# Swapping side chains in a nanobody against ribosome-binding factor A

The target was ribosome-binding factor A from an Omnitrophica bacterium: MGIRPERVQEAFRREISSIIQKEIKDPRMGFITVTKVEVSKDLKNAYVYYSVLNQKEEMNTMHALRSSKGYIRKLVGDRIKMRYVPDITFRLDKSLENTRRVYDILDKIKKEKPDEHREDDRSDKEV

The starting nanobody, numbered sequentially along its chain, was: DVQLQASGGGSVQAGGSLRLSCVASQNIDDIFIVGWYRQVPGSQRERVALINSRRTYYAGSVEGRFTISRDNAKNSIYLQMNNLKPEDSAVYYCRAQGFDDYWGQGTQVTVSS

Here is the predicted structure of the unmutated complex.
């Protein structure tokens, strides 16, 4: 197969973002943005990184994602028409705004936001 | 590409009301977090109100006085601002966050005491 993980990663980011915004009605879901998706080389695992605009809502958002994971995986599989849909793990994306400009970490989105929360000492959480 | 055009700002006396409008060039249905931010010179933009498919958010300083709404048929977002205070004076920007991040040009609100 000539398909590269990067193409799958972009397709997943697009579809998972749409599913989260349009299909998930759980009121515990905060104001959330999918920031990136990493897909393993064997295409068996997808790691979906997200941020939550209001830090106070991080725990509730994690619970909503956890409870919706199977549904999200089903919908993304249907939309991308993959024979084997990767397992999806959600991870909280830590902000490195104050420590990491070296790589142009694509934090241009963050420059527009009030910097109201995140310390970068928080480990990634999986759901 | 989505373009946002904010309008409805102006000058009012304290206690007055204004209604801001933000019109999008394309469909901005439930796939975007949309909202209003405001900025006074020399300060960071602050969140005022947000809305998405599930819920609304208001800054504590405006809760109970401001109401955000959307009309998907008109690709529009509104901010009804009641009981305005001089502290509400700012340039107000609408924003749509989804796959990409779009900002309107802003509209000035001035509240005199």
């Amino acid at each position: 197969m000539g398909i590269r993980p990067e193409r799958v990663q972009e397709a997943f980011r697009r579809e998972i973002s749409s599913i989260i915004q349009k299909e998930i009605k759980d009121p515990r879901m905060g104001f959330i943005t999918v920031t990136k998706v990493e897909v393993s080389k064997d295409l068996k695992n997808a790691y979906v990184y997200y941020s939550v605009l209001n830090q106070k809502e991080e725990m509730n958002t994690m619970h909503a994602l956890r409870s919706s994971k199977g549904y999200i995986r089903k919908l993304v599989g249907d939309r991308i028409k993959m024979r084997y849909v990767p397992d999806i793990t959600f991870r909280l994306d830590k902000s490195l705004e104050n420590t990491r400009r070296v790589y142009d970490i694509l934090d241009k989105i963050k420059k527009e936001k009030p910097d109201e929360h995140r310390e970068d000492d928080r480990s990634d959480k999986e759901v | 590409d989505v373009q946002l055009q904010a309008s409805g700002g102006g000058s009012v006396q304290a206690g007055g009301s204004l209604r801001l409008s933000c019109v999008a060039s394309q469909n901005i249905d439930d796939i975007f977090i949309v909202g209003w931010y405001r900025q006074v010179p020399g300060s960071q933009r602050e969140r005022v109100a947000l809305i998405n498919s599930r819920r609304t958010y208001y800054a504590g300083s405006v809760e109970g006085r401001f109401t955000i709404s959307r009309d998907n048929a008109k690709n529009s977002i509104y901010l009804q601002m009641n009981n305005l205070k001089p502290e509400d004076s700012a340039v107000y920007y609408c924003r749509a966050q989804g796959f990409d991040d779009y900002w309107g040009q802003g509209t000035q609100v001035t509240v005199s005491s």

Nothing was measured at the bench; every structure and every effect on binding was a computed prediction.

## Mutant 1: T56S

T56S rendered the binder neither more nor less potent in the prediction. In CDR2, threonine and serine alike only grazed the target's Phe31. The binder shifted, bringing its Asp30 against target Lys22 and its Ile33 against target Ile32 and Thr33, with no net benefit. The starting design remained the template, the base for further swaps.

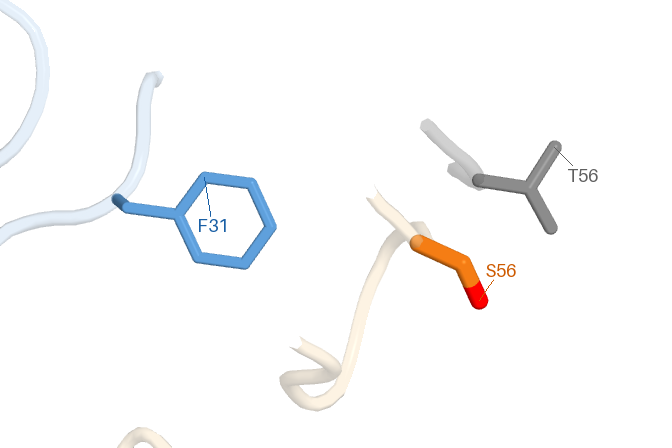
T56S is shown beside target Phe31, with the old side chain gray, the new one orange and the target blue. Throughout, dashed lines are the polar contacts of just the one model drawn; some don't hold up in repeat predictions, and the text doesn't count them.

## Mutant 2: Y57R

The Y57R change seemed to do nothing for predicted binding. Arg57 in CDR2 rested on target Phe31, as the tyrosine had, and added a salt bridge to target Glu57 in a shifted pose. An exposed charge pair may barely repay the cost of displacing water. The template kept Tyr57.

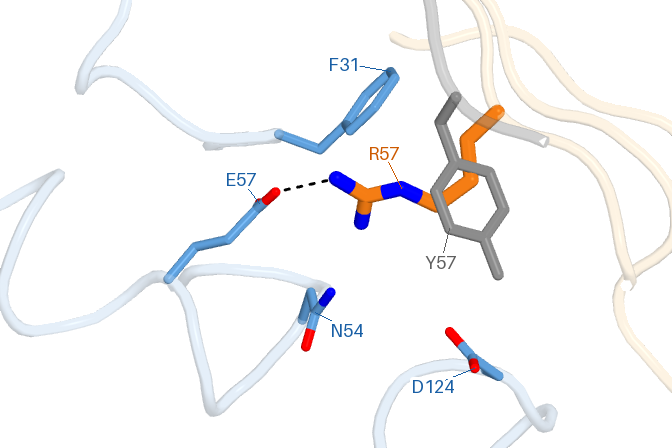
Y57R is shown with target Phe31, Asn54, Glu57 and Asp124.

## Mutant 3: N52M

The binder was changed by N52M, and what followed for predicted binding was impairment. Asn52 in CDR2 had lain against target Phe31, whereas the mutant could not be placed reliably. The longer methionine may not have fitted the space. Asn52 stayed.

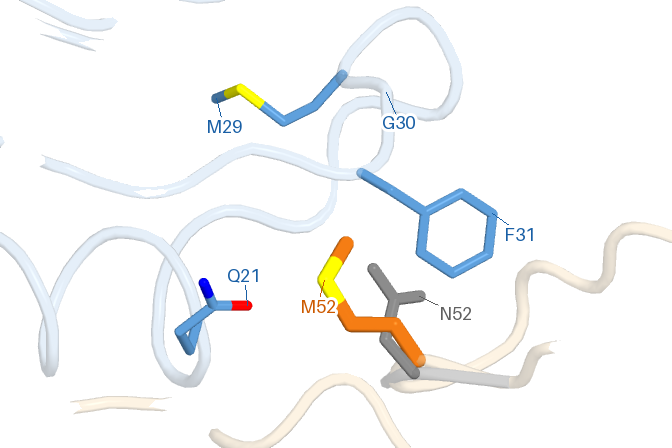
N52M is laid onto the template's pose, near target Gln21, Met29, Gly30 and Phe31.

## Mutant 4: S53Q+F99L

S53Q+F99L was a predicted gain for binding. In CDR2, Ser53 had hydrogen-bonded to the backbone of target Gln21, while Gln53 leaned on target Lys22. In CDR3, Phe99 had touched target Arg13 and Arg14, and Leu99 retained Arg14. The binder's Phe32 also gained contact with Ser17 and Ser18 on the target's helix.

A closer fit along that helix may explain the gain, but neither swap could be credited alone. Both entered the template.

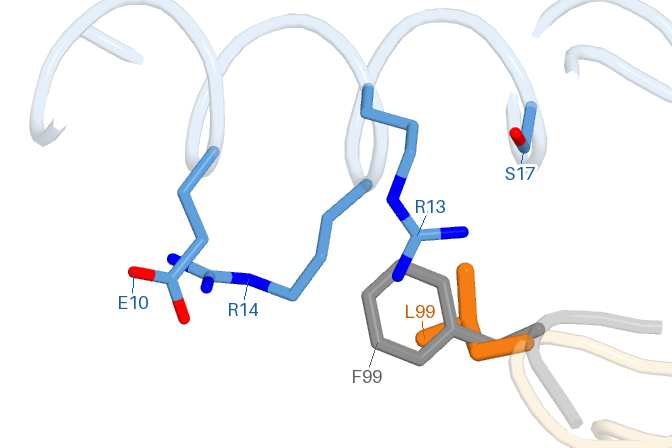
F99L is shown with target Glu10, Arg13, Arg14 and Ser17.

## Mutant 5: D29Q+L50M

The binder with D29Q+L50M was a weaker predicted hit than the template. Position 29 in CDR1 only brushed target Lys22, before and after. In CDR2, Leu50 had contacted target Phe31, and Met50 reached Leu53 as well. These contacts did not explain the loss or assign it to either swap, and both were dropped.

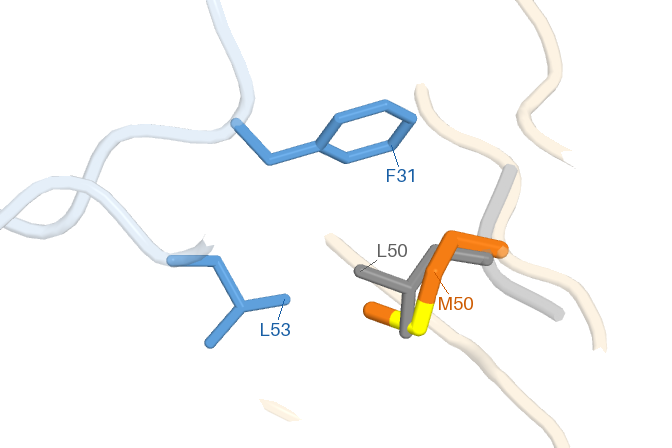
L50M is shown with target Phe31 and Leu53.

## Mutant 6: L99A

L99A rendered the binder less potent, as modelled. Ala99 still touched target Arg14, and its backbone hydrogen-bonded to target Arg13. The binder's Asp100 gained salt bridges to both arginines, and its Arg54 a hydrogen bond to target Gln21. However, binder Ile33 lost its packing against target Leu53, and binder Arg47 its hydrogen bond to that residue's backbone. The new polar contacts apparently could not compensate, and Leu99 stayed.

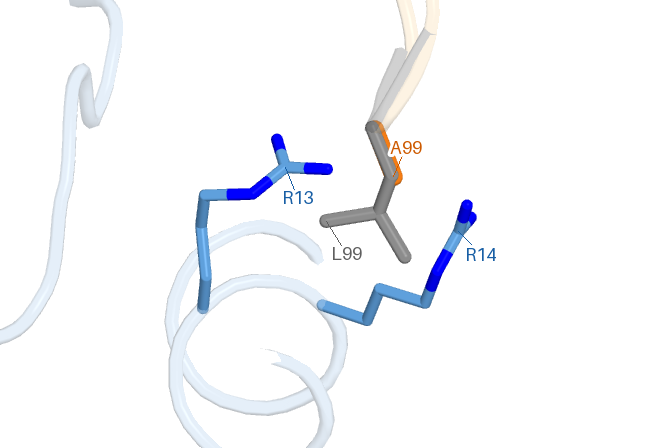
L99A is shown with target Arg13 and Arg14, the template laid onto the new pose.

## Mutant 7: F32S

The F32S change seemed to hurt predicted binding badly. Phe32 in CDR1 had covered Ser17, Ser18, Gln21 and Lys22 on the target's helix. Ser32 met target Gln21 and Thr33 in a shifted pose, and binder Ile33 and Arg47 lost contacts with target Leu53. The broad ring probably seated the binder in a way that a small polar group could not. Phe32 was retained.

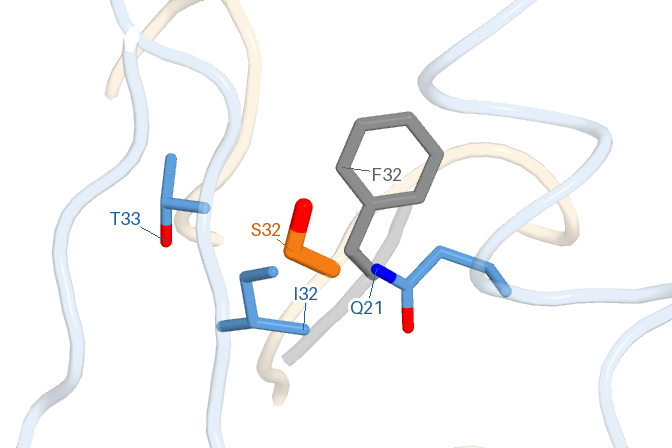
F32S is shown with target Gln21, Ile32 and Thr33, the template laid onto the new pose.

## Mutant 8: R54W

R54W was a predicted loss for binding. Arg54 in CDR2 had hydrogen-bonded to the target backbone at Ile20 and Ile24 and lain against Lys25 and Met29. Trp54 bonded to the target backbone at Gln21 and Ile24 and kept Lys25, but not Met29. Its bulky double ring may have suited this loop poorly. The swap was discarded.

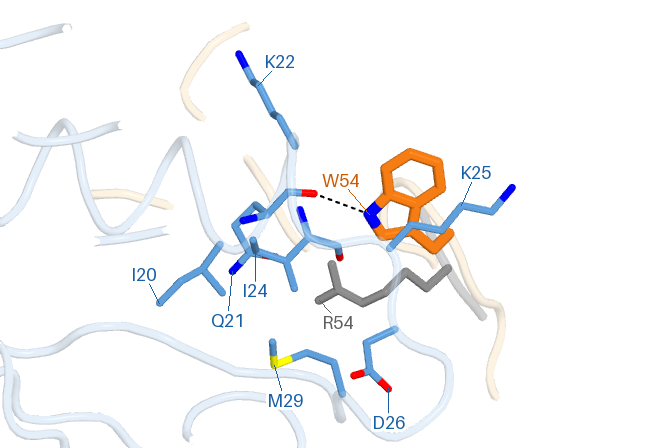
R54W is shown with target Ile20, Gln21, Ile24, Lys25 and Met29.

## Mutant 9: I51V

The binder was changed by I51V, and computed binding suffered. Both side chains at this CDR2 position hardly reached target Phe31, but binder Ile33 lost contact with target Leu53. Ile51 may therefore have mattered indirectly, by supporting the binding loops. It stayed in the template.

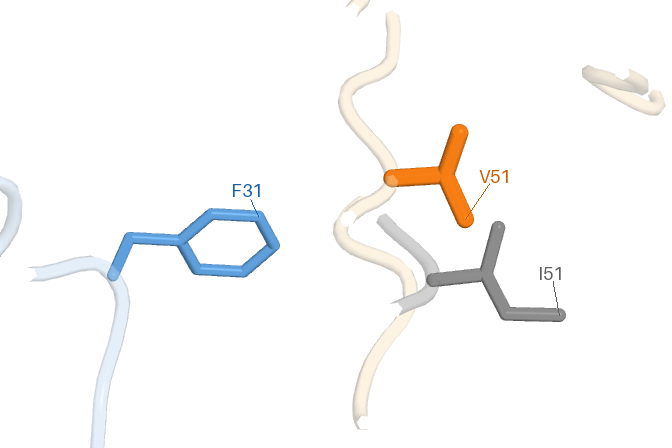
I51V is shown with target Phe31.

## Mutant 10: Q97L

The binder with Q97L was a stronger predicted hit than the template. Gln97 in CDR3 had only skimmed target Thr33 and Leu53, whereas Leu97 settled against both. Its branched hydrocarbon probably matched the threonine methyl group and the target leucine better than an amide did. Although binder Arg47 stopped packing against target Leu53, this mutant became the template.

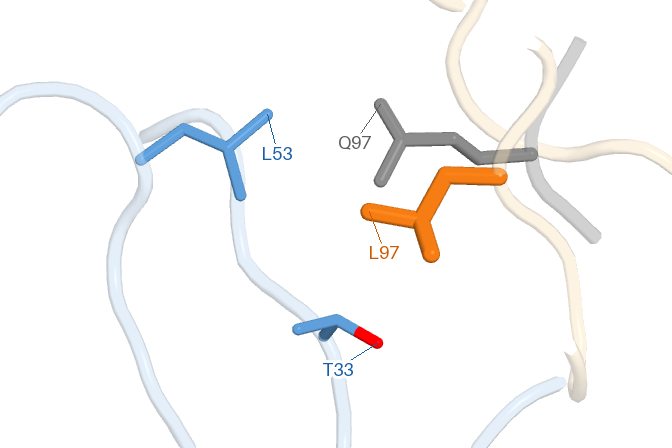
Q97L is shown with target Thr33 and Leu53.

## Mutant 11: L50I

L50I rendered the binder far less potent in the prediction. Leu50 had spanned target Phe31 and Leu53, and the mutant yielded no dependable pose. Isoleucine is as large as leucine but branches nearer the backbone, suggesting that shape mattered here beyond hydrophobicity. Leu50 was kept.

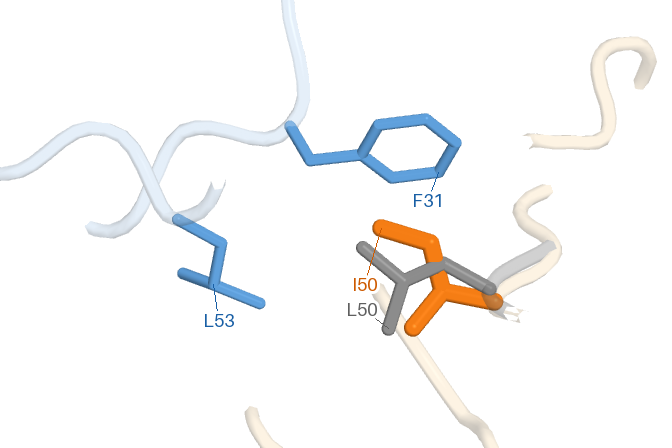
L50I is laid onto the template's pose, beside target Phe31 and Leu53.

## Mutant 12: Y57G

The Y57G change seemed to make no difference to modelled binding. Removing the ring nearly abolished this position's contact with target Phe31, while the binder moved and its Arg54 gained a hydrogen bond to the backbone of target Gln21. Together with Y57R, this suggested a tolerant position. The template was unchanged.

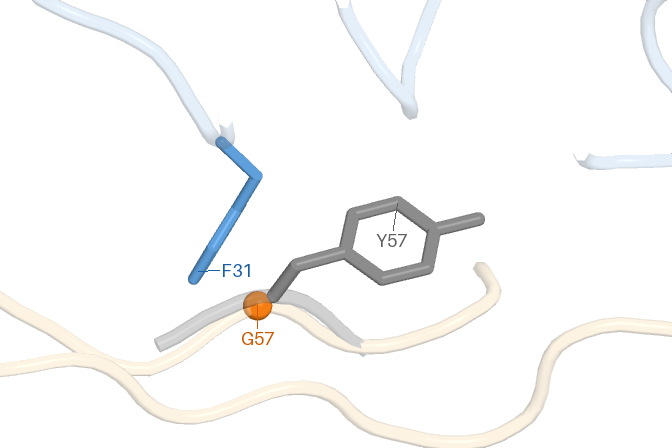
Y57G is shown with target Phe31, the template laid onto the new pose.

## Mutant 13: L99D

The binder was changed by L99D, and severe impairment of predicted binding followed. In this template, Leu99 lay against target Arg13 and Arg14, with a backbone hydrogen bond to Arg13. The mutant had no trustworthy placement. Despite their positive charges, these arginines apparently favored a nonpolar partner here, perhaps for their hydrocarbon stems. Leu99 remained.

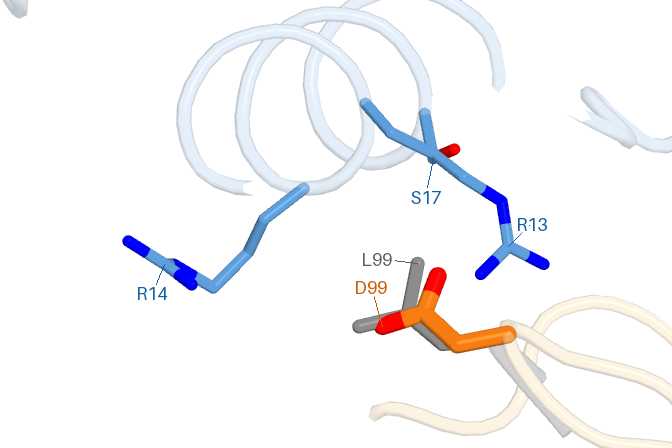
L99D is laid onto the template's pose, near target Arg13, Arg14 and Ser17.

## Mutant 14: R55Y

R55Y was a large predicted loss for binding. Arg55 in CDR2 had both rested on target Phe31 and formed a salt bridge with target Glu57. Tyrosine cannot supply that charge, a plausible cause, although the mutant's pose was too uncertain to inspect. The template kept Arg55.

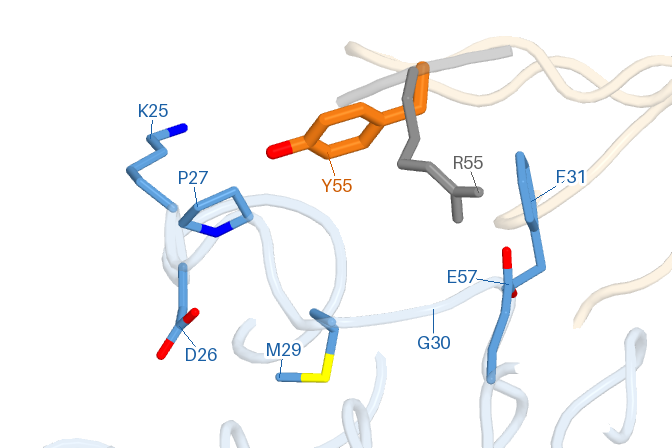
R55Y is laid onto the template's pose, near target Lys25, Met29, Phe31 and Glu57.

## Mutant 15: L97R

The binder with L97R was a far weaker predicted hit than the template. Leu97's contacts with target Thr33 and Leu53 vanished, and Arg97 found no stable partner. As the binder moved, its Ile31 reached target Ser18, but its Phe32 left target Ser17, Ser18 and Gln21. A long, charged side chain probably could not settle on the largely nonpolar patch. Leu97 stayed.

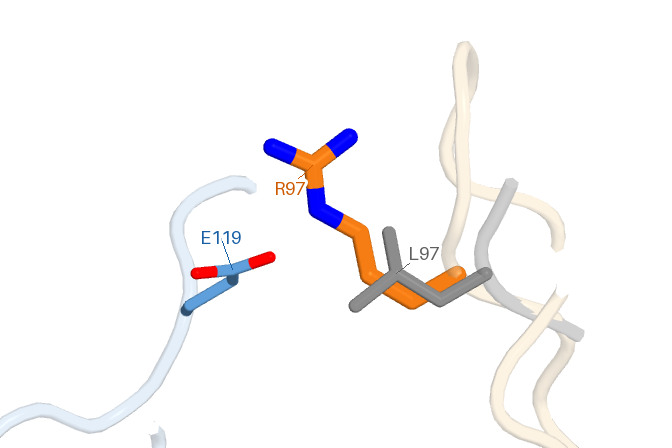
L97R is shown with target Glu119, the template laid onto the new pose.

## Mutant 16: R54F

R54F rendered the binder more potent, as computed. Arg54's hydrogen bonds to the target backbone at Ile20 and Ile24 were lost, along with its Met29 contact. Phe54 instead lay against target Lys22 and Lys25, and in the shifted pose binder Arg55 hydrogen-bonded to the backbone of target Met29.

Lysines offer an aromatic ring both hydrocarbon surface and positive charge. Since tryptophan had fared worse, the smaller ring's fit probably mattered too. Phe54 joined the template.

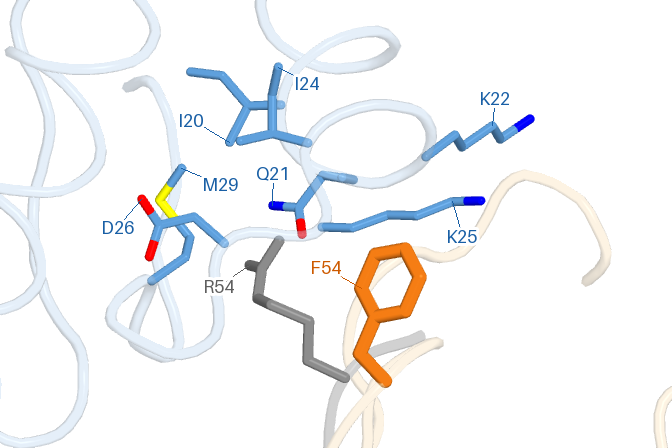
R54F is shown with target Ile20, Lys22, Ile24, Lys25 and Met29.

## Mutant 17: N52M

The N52M change, repeated on the newer template, seemed to hurt predicted binding greatly. Asn52 had still been touching target Phe31, and methionine again left the complex without a reliable pose. The intervening swaps had apparently made no room for it, and Asn52 remained.

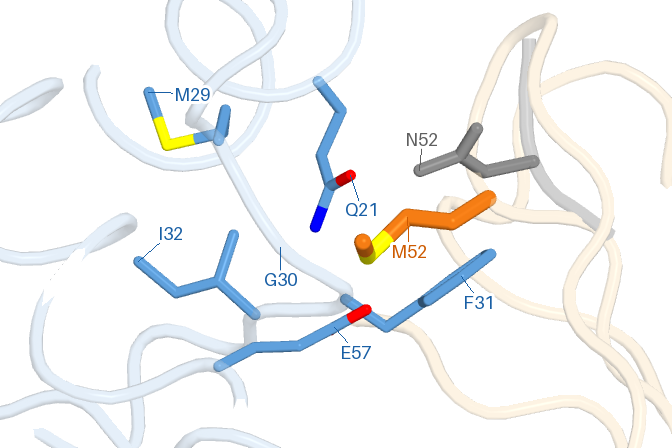
N52M is laid onto the template's pose, near target Gln21, Met29, Phe31 and Ile32.

## Mutant 18: F32L

F32L was a large loss for modelled binding. Phe32 had stretched across target Ser17, Ser18, Gln21 and Lys22, while the leucine mutant could not be positioned with confidence. Alongside F32S, this suggested that the helix called for a broad, flat ring and that hydrophobicity alone was insufficient. Phe32 was kept.

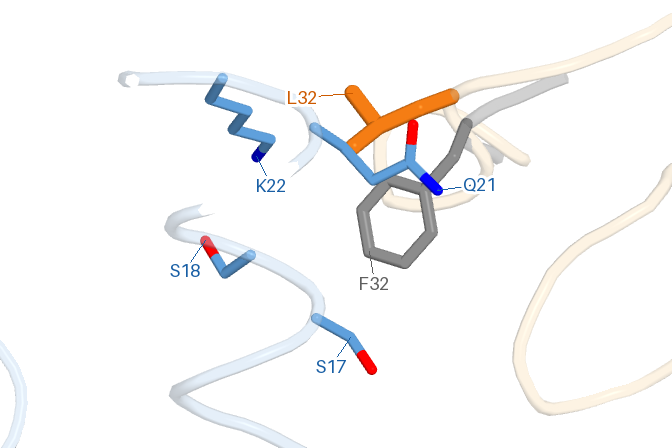
F32L is laid onto the template's pose, against target Ser17, Ser18, Gln21 and Lys22.

## Mutant 19: F54R+D101S

The binder with F54R+D101S was a weaker predicted hit than the template. The restored Arg54 gave up target Lys22, kept Lys25, and regained Met29 and the backbone bonds to Ile20 and Ile24. The pose shifted, with binder Gln53 meeting target Lys22 and binder Arg55 losing its bond to target Met29. Position 101 in CDR3 made no lasting target contact with either side chain.

The loss was consistent with undoing R54F, though D101S may have contributed. Neither swap was kept.

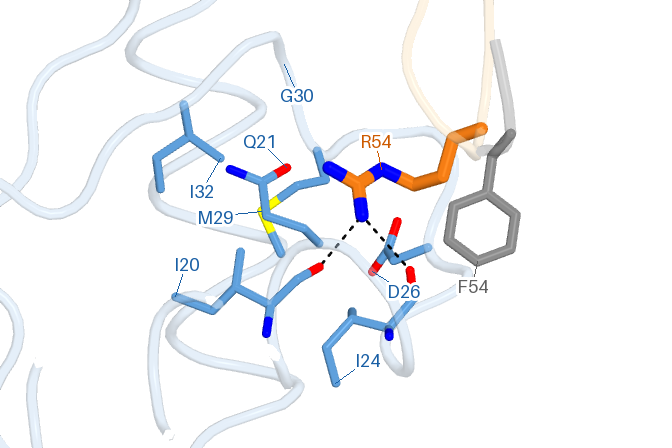
F54R is shown with target Ile20, Gln21, Ile24 and Met29.

## The resulting design

The best design carried S53Q+R54F+Q97L+F99L. It had a confidently modelled interface and was predicted to bind far better than the starting nanobody.

Its sequence was: DVQLQASGGGSVQAGGSLRLSCVASQNIDDIFIVGWYRQVPGSQRERVALINQFRTYYAGSVEGRFTISRDNAKNSIYLQMNNLKPEDSAVYYCRALGLDDYWGQGTQVTVSS

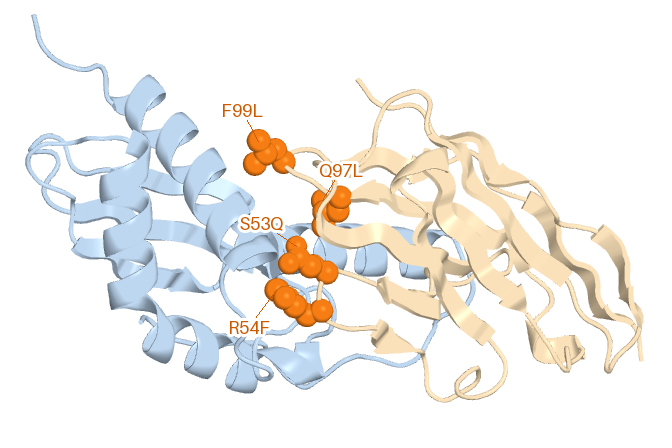
The whole complex is shown with the target pale blue, the binder pale orange and the side chains that differ from the start as orange spheres.

## What this target wanted from a binder

Along the target's helix, the predictions favored phenylalanine at binder position 32, across Ser17, Ser18, Gln21 and Lys22, and leucine at binder position 99, against Arg13 and Arg14. A single aromatic ring at binder position 54 suited target Lys22 and Lys25.

On the target patch formed by Phe31, Thr33 and Leu53, they favored the binder's Leu50 and Leu97 and a compact Asn52, with binder Arg55 also reaching target Glu57. Binder Ile33 and Arg47 touched this region but were never varied. Position 57 was tolerant, and the separate worth of binder Gln53 remained unknown.

The predictions disfavored charge at binder positions 97 and 99, smaller side chains at 32, 51 and 99, isoleucine at 50, methionine at 52, tryptophan at 54 and tyrosine at 55. Overall, they rewarded closely fitting nonpolar side chains more than additional salt bridges.